# Designing a minibinder against a Bacillota DNA methyltransferase

The target was a site-specific, adenine-specific DNA methyltransferase from Bacillota, possibly just one domain of it. The site was a largely hydrophobic surface of helices and loops, bordered by acidic side chains.

Target sequence: MSEQVTTIQQALWNSANVLRSKMDANEYKNYTLGIIFYKFLSDQLLEKTCDLMGEDFVDLNQAQALYEETYYDEEDGEDLLNELRYTYSYTIHPDFTFTKFMEKINDNNFMLEELAQGFRDIERSHPDFENLFEDVDLMSRRLGPTPQKRNQTITAVMKELAGLNFAKNADLLGDAYEFLLGQFASESGKKAGEFYTPQPVSELMTRIAIQGKEDKLGLTAYDPTMGFRVIIVIEANSYVNIRSSRLLPKFKTQKINSWCAA

Starting binder, 75 residues in three helices: NNLLKQLFSLLKQIQEVAAQIAEARKSGGDSEEIKKLQKKLQKLIKQFNDIYDEAEKNEDYRVYLRYFAFYLYIR

Predicted structure:
Amino acid sequence: MSEQVTTIQQALWNSANVLRSKMDANEYKNYTLGIIFYKFLSDQLLEKTCDLMGEDFVDLNQAQALYEETYYDEEDGEDLLNELRYTYSYTIHPDFTFTKFMEKINDNNFMLEELAQGFRDIERSHPDFENLFEDVDLMSRRLGPTPQKRNQTITAVMKELAGLNFAKNADLLGDAYEFLLGQFASESGKKAGEFYTPQPVSELMTRIAIQGKEDKLGLTAYDPTMGFRVIIVIEANSYVNIRSSRLLPKFKTQKINSWCAA
Amino acid sequence: NNLLKQLFSLLKQIQEVAAQIAEARKSGGDSEEIKKLQKKLQKLIKQFNDIYDEAEKNEDYRVYLRYFAFYLYIR
Repeated sequence: MSEQVTTIQQALWNSANVLRSKMDANEYKNYTLGIIFYKFLSDQLLEKTCDLMGEDFVDLNQAQALYEETYYDEEDGEDLLNELRYTYSYTIHPDFTFTKFMEKINDNNFMLEELAQGFRDIERSHPDFENLFEDVDLMSRRLGPTPQKRNQTITAVMKELAGLNFAKNADLLGDAYEFLLGQFASESGKKAGEFYTPQPVSELMTRIAIQGKEDKLGLTAYDPTMGFRVIIVIEANSYVNIRSSRLLPKFKTQKINSWCAA
Repeated sequence: NNLLKQLFSLLKQIQEVAAQIAEARKSGGDSEEIKKLQKKLQKLIKQFNDIYDEAEKNEDYRVYLRYFAFYLYIR
């Protein structure tokens, strides 16, 4: 019971400690949140690889080995990537998974630029992912005065998070984010007003509600070829806002099927 | 202060009710049962939207809500 929950909170506390002496809470929360989310995307992809290949998920290292083997297989590699793109709209090259980064860290062979490339590869996978990691500035001198020192700082953060397993546990991600928000709020004090263009998840849920409020929710939101269907529009901040008038057939089909299959 | 946890919990409940509706339709279920489930779904969606609106008012949630939106997208 308590050991895994304690491990999550300890890992988050320890990762914040790495950065606390270098930057204020508003800045270091952006690094920890973004790196945690990257790890979540990486862990989820590895677990899905096991599912797609008909293998039990044992641990992240086993899944990484399977992913590398399958990725380079002349027959299976492209099929795997196509299924991952269809399922998630993103992929992560096997050299850029969080698990592979930890292997490189353990071999003293990790380059911070690889994490930066991993962020960009996800952002470029779909127009809706543009600027996903914009709040994580891996080139900031707050991380260190030289590339080597910045590499060491991020490596220390990643080491504190390495023991977490986010595959299949969305509650764990939510718990982690709530812990970090509460910790950062107690440390940061009041913020001066900042400008943000709000493109919130509430517009996504408003699209769902509009489809659900018509007398047709049970009748027309259920496409016979796709099962129960709810139209989902993600209207986040400026990086997805206008370009995500998101009634694209592929997006609608994938998201609705995921919701119904759950 | 656990608004994000509530959003994740409501999302799970929304998914569960949507699956129940799909299963009821597939098995030729009672139209009154389906209408009851649809009303429950609408209530859950409203609760989700209300909590999201509260979280959106606080800029400290901005980065969290962005990652939460992408989490919804990739599911």

All structures and binding outcomes here were computed, and none was measured.

Initially, binder helix 3 made most of the contacts. Its Y67 and F70 lay against target F37 and L132, while its R62 and R66 formed salt bridges with target D135. Binder helix 1 ran alongside the target from A170 to E178.

## Helix 3 and the surrounding binder surface

The F48Y and Y73K variant was predicted to bind worse than the starting design. Binder F48 had no consistent contact, while Y73 had hydrogen-bonded to target H126 and rested on F129. The variant could not be placed reliably, so neither edit could be singled out.

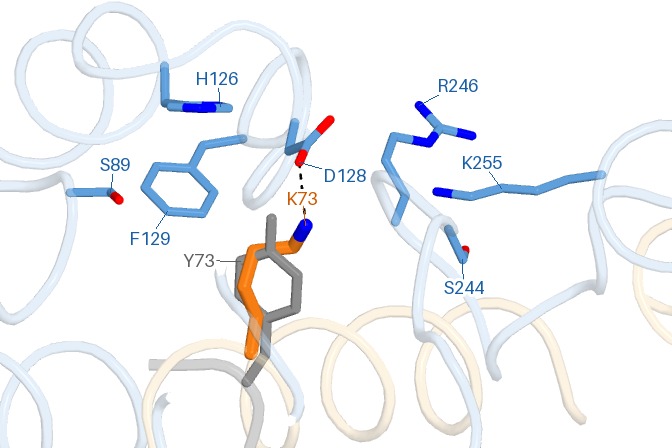
Y73K near target H126, D128 and F129, with the old side chain gray, the new one orange and target residues blue. Throughout, dashed lines are the polar contacts of just the one model drawn; only those that persist from model to model count as bonds in the text.

Given R62Q and Y73F, the variant was expected to roughly equal the best design so far. Binder Q62 gave up the salt bridge to target D135 and only grazed E203. F73, lacking a hydroxyl, lost the bond to target H126 but lay against D128 and F129. The binder moved and picked up contacts with target F184, T206 and I210, which may have offset the losses. Neither edit was kept.

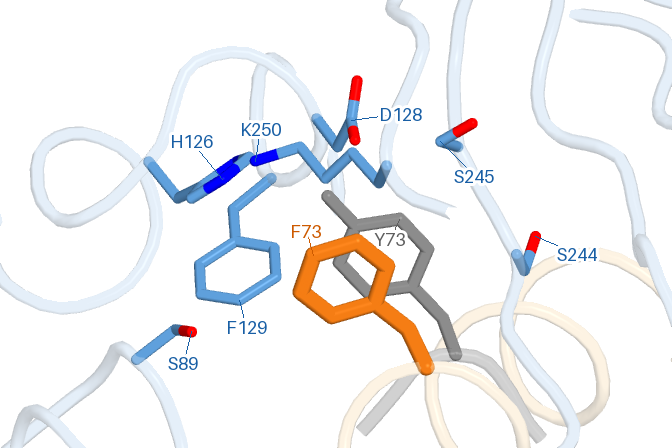
Y73F near target H126, D128 and F129.

For A18V with L65W, predicted binding deteriorated. Neither original binder residue had touched the target consistently, and the variant had no dependable docked position. Both edits added bulk, which might have disturbed the binder's own packing, but the contacts offered no explanation.

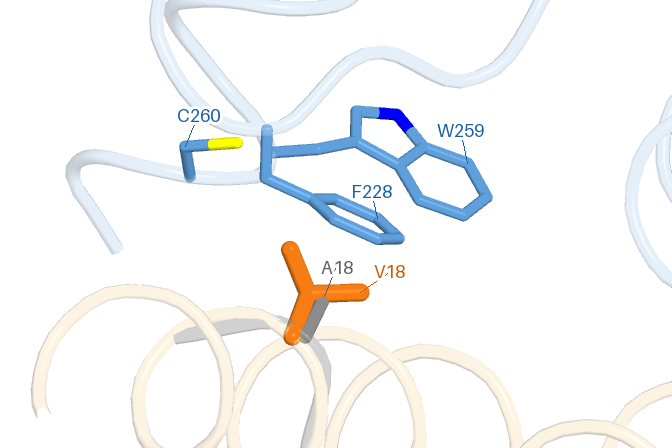
A18V near target F228, W259 and C260, with the variant laid onto the earlier design's pose.

Modelled binding after K46D was on par with the best design so far, and the edit was left behind. Neither charge engaged the target from this helix 2 position. In a shifted pose, binder F48 reached target I232 while binder L4 left target Y177.

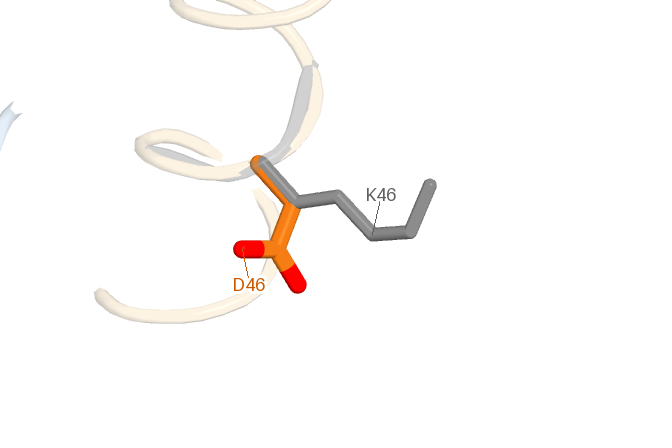
K46D, with the old binder laid onto the new pose and no target residue close enough to draw.

## The hydrophobic face and the end of helix 3

The Y64A and Y71F variant was predicted to bind better and became the best design so far. Binder Y64 had covered target L33, Y177 and L181, whereas alanine touched only L181. Binder F71 kept target F40 but lost A170. Fewer contacts thus accompanied a better result. Perhaps removing a bulky ring and a hydroxyl let the helix settle more comfortably on this nonpolar surface. The pose did shift, but the edits were never separated.

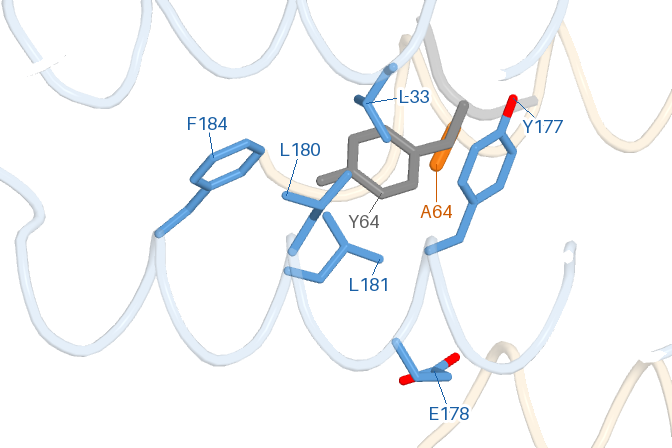
Y64A near target L33, Y177 and L181.

Given L72V, the variant was expected to surpass the best design so far, and it was carried forward. Binder L72 had only brushed target V230, while valine nestled against V230, I242 and R243. As the binder moved, its I45 reached target I232, its F68 reached V230, and its A69 made a backbone hydrogen bond with S244. The shorter, still hydrophobic side chain plausibly allowed a closer approach.

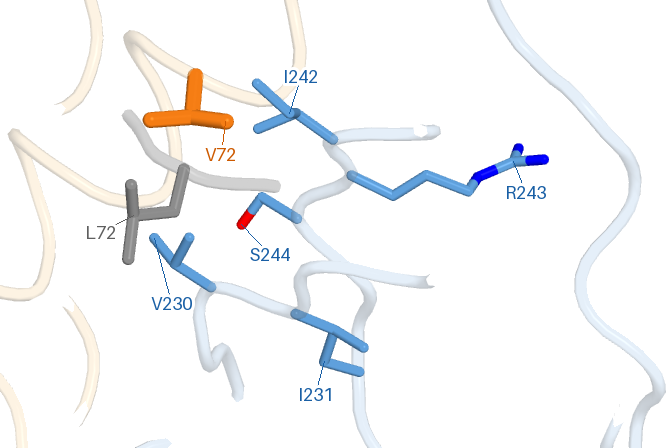
L72V near target V230, I242 and R243.

With V72P, predicted binding deteriorated sharply. Valine's contacts with target V230, I242 and R243 gave way to a complex that could not be modelled with confidence. Proline lacks the backbone NH needed for helical hydrogen bonding, so it probably distorted the end of binder helix 3.

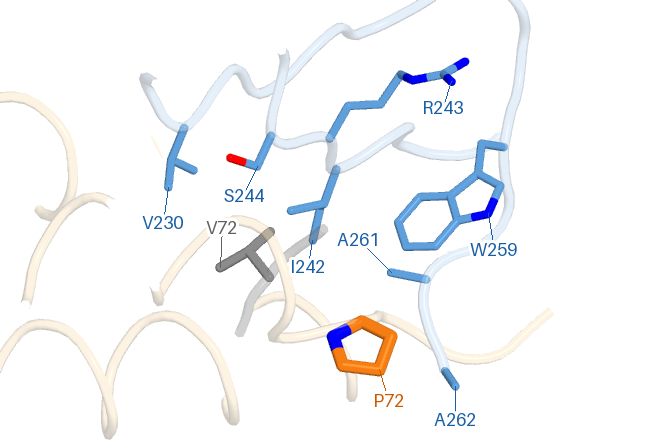
V72P near target V230, I242 and R243, with the variant laid onto the earlier design's pose.

Computed binding after R66S and V72N was far worse than that of the best design so far. Binder R66 had leaned on target L132 and paired with E134 and D135, a job for which serine has neither the reach nor the charge. Asparagine put a polar amide where binder V72 had made nonpolar contacts. No reliable pose emerged, and either edit could have been responsible.

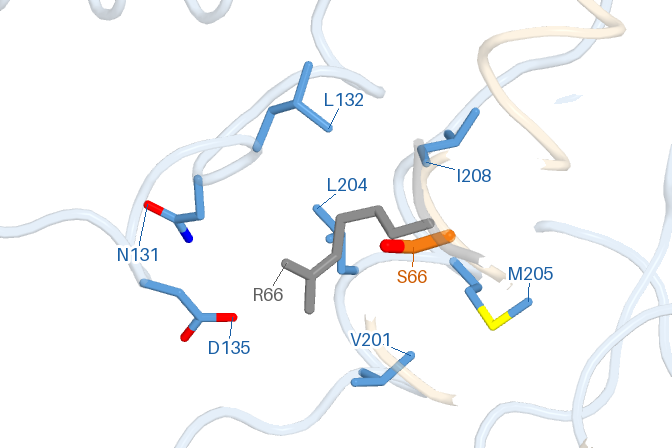
R66S near target N131, L132 and D135.

The I74V and R75Q variant was predicted to bind better, and both edits were kept. Binder position 74 held on to target Y90 but let go of Y88. At the binder's C-terminus, arginine had merely skimmed target F40, Q44 and A170, whereas glutamine hydrogen-bonded to Q44. That amide pairing may have helped, although the smaller valine could also have contributed.

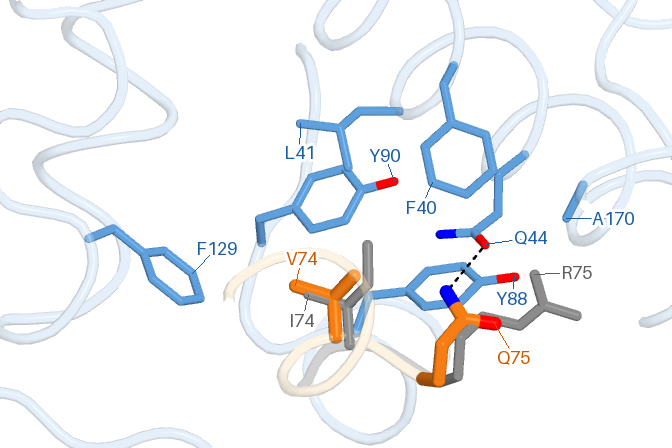
I74V and R75Q near target F40, Q44, Y88 and Y90.

## Helix 2 and the aromatic patch under helix 3

Given I45F and F70N, the variant was expected to fall short of the best design so far. Binder I45 had sat against target I232 and I234, but phenylalanine only grazed I234. Binder N70 retained target F37, F129 and L132 while losing F228. Placing an amide among those hydrophobic side chains probably carried a desolvation cost, though it was not tested alone. New contacts with target S89, D128 and L173 in the shifted pose did not make up the difference.

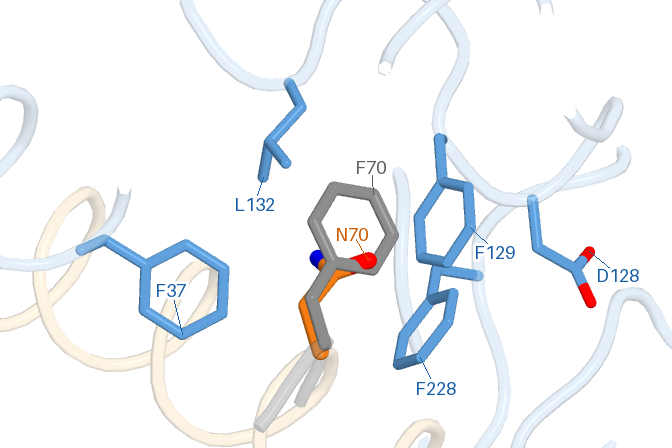
F70N near target F37, F129, L132 and F228.

For F48E with Y73N, modelled binding deteriorated. Binder F48 by now rested on target V230 and I232, and glutamate, a poor match for such partners, made no lasting contact. Binder N73 traded target H126, F129 and W259 for a hydrogen bond to the R207 backbone. The binder moved and gained contacts elsewhere, but losing both aromatic side chains apparently outweighed them.

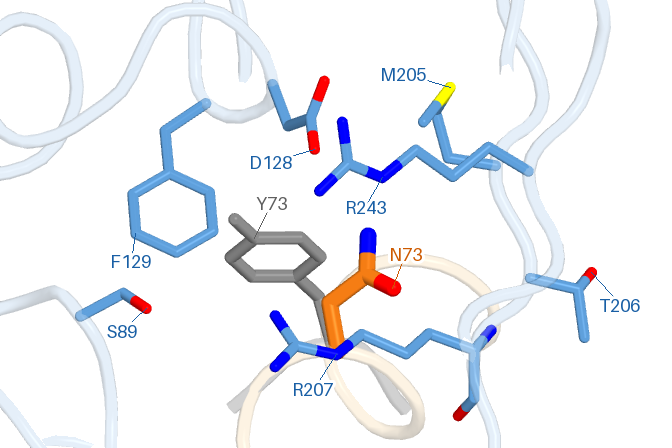
Y73N near target D128, F129 and R207.

Predicted binding after I34L and I45Q was about level with the best design so far, so neither was adopted. Binder position 34 stayed clear of the target, and Q45 kept only faint contact with target I232 and I234 as the pose shifted. This suggested that isoleucine's packing there was dispensable, and made F70N the likelier cause of the earlier setback.

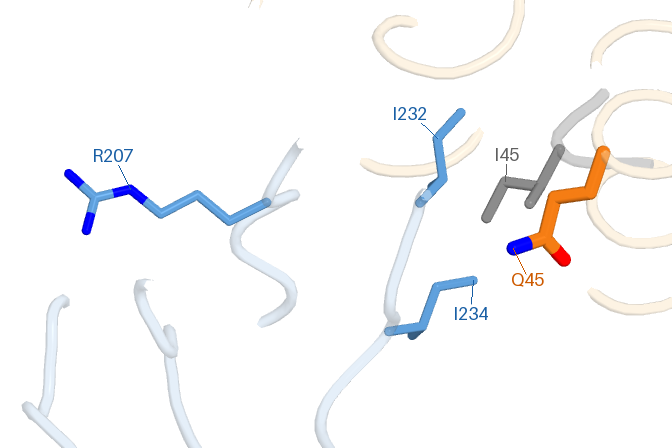
I45Q near target R207, I232 and I234.

## The charged rim and neighbouring contacts

The K5L and E56T variant was predicted to bind about as well as the best design so far and was not kept. Binder K5 had formed a salt bridge with target D175 and a backbone hydrogen bond with E178, while leucine simply lay against G174, D175 and E178. Binder T56 swapped a salt bridge to target R229 for contact with L204. After a shift, binder N49 and Y52 met target R207 and L204, so extra packing may have compensated for the lost charge pairs.

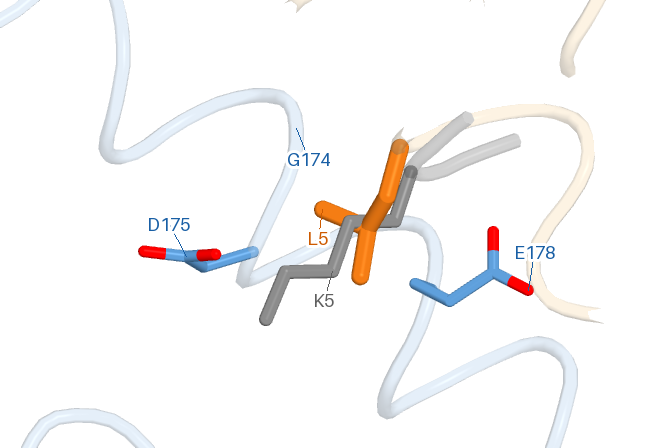
K5L near target G174, D175 and E178.

Given K57R and Y73F, the variant was expected to match the best design so far, which stayed unchanged. Binder K57 had been free, and arginine scarcely reached target Y196. Binder F73 lost the hydrogen bond to target H126 and the contact with W259, but lay against H126, F129 and S244. The pose moved, bringing binder A69 onto target F228. Once again, the tyrosine hydroxyl appeared expendable.

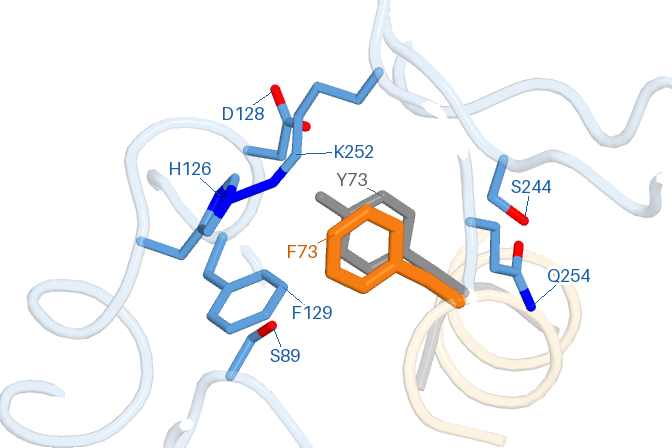
Y73F near target H126, F129 and S244.

With E54G and A69E, computed binding deteriorated. Binder position 54 made no consistent contact either way, but glycine tends to destabilize helices. Binder A69 had lightly touched target F228 and V230, whereas glutamate met S244, and the accompanying shift pulled binder I45 off target I234. A looser helix or a charge near hydrophobic residues could each explain the result.

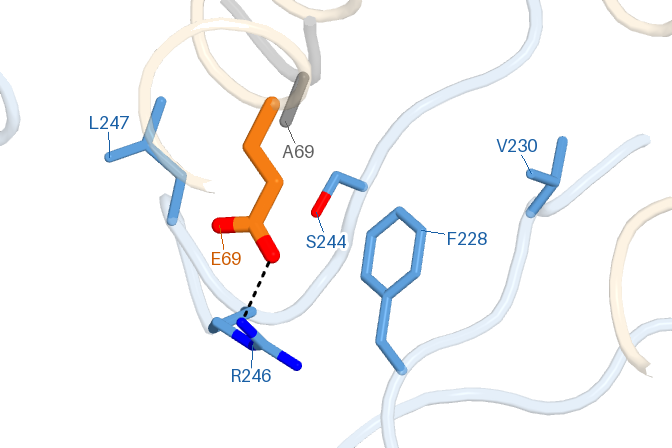
A69E near target F228, V230 and S244.

Predicted binding after F70A and Y73K was better than that of the best design so far, and both edits were kept. Binder A70 lost target F228 but still touched F37, F129 and L132, staying nonpolar where asparagine had not. Binder K73 lost target W259, preserved the H126 hydrogen bond and F129 contact, and added a salt bridge to D128.

The binder also moved. Its F71 gained target L173 and its V74 gained target L41, while its I45 contacts and Q75 hydrogen bond disappeared. Because Y73K had fared worse alongside F48Y, lysine's value may have depended on its surroundings, perhaps on the room left by A70.

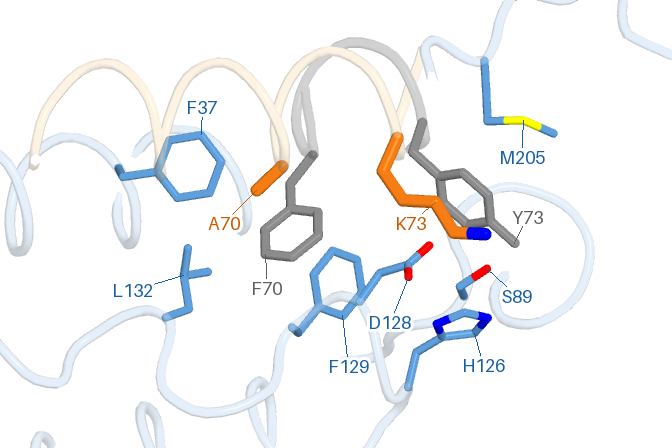
F70A and Y73K near target F37, H126, D128, F129 and L132.

## The resulting interface

That variant was the best overall, combining Y64A, F70A, Y71F, L72V, Y73K, I74V and R75Q. It was predicted to bind far better than the start, with a confidently modelled interface.

Final binder: NNLLKQLFSLLKQIQEVAAQIAEARKSGGDSEEIKKLQKKLQKLIKQFNDIYDEAEKNEDYRVALRYFAAFVKVQ

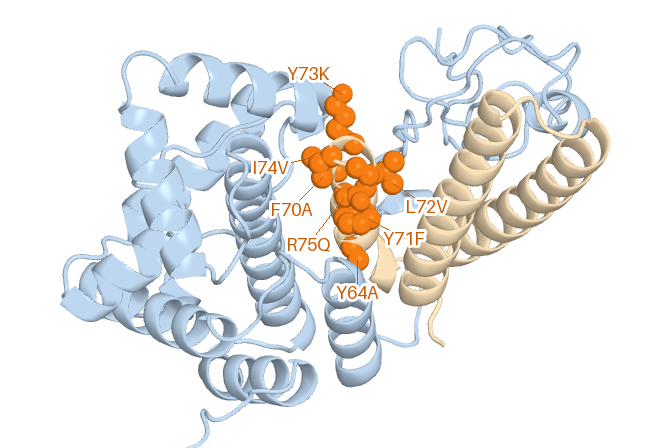
The final complex, with the target pale blue, the binder pale orange and side chains that differ from the start as orange spheres.

## What this target wants from a binder

The predictions favored a compact, nonpolar face on binder helix 3. Y67, which was never edited, spanned target L33, F37, L132, F133 and Y177. Around it, the favored combination was alanine at 64 and 70, phenylalanine at 71, and valine at 72 and 74. Only L72V earned its predicted gain alone, and that valine ended up against target M205.

At the acidic rim, the preferred model paired binder R62 with target D135, R66 with E134 and D135, K73 with D128, and K12 with D171. Binder L4 and F8 supplied hydrophobic support from helix 1, and F48 did so from helix 2. The salt bridges from binder positions 5, 56 and 62 appeared replaceable when other contacts formed.

The predictions argued most directly against proline at binder position 72. With less certainty, because these edits came in pairs, they also disfavored shortening R66, placing asparagine at 70, 72 or 73, and putting glutamate at 48 or 69.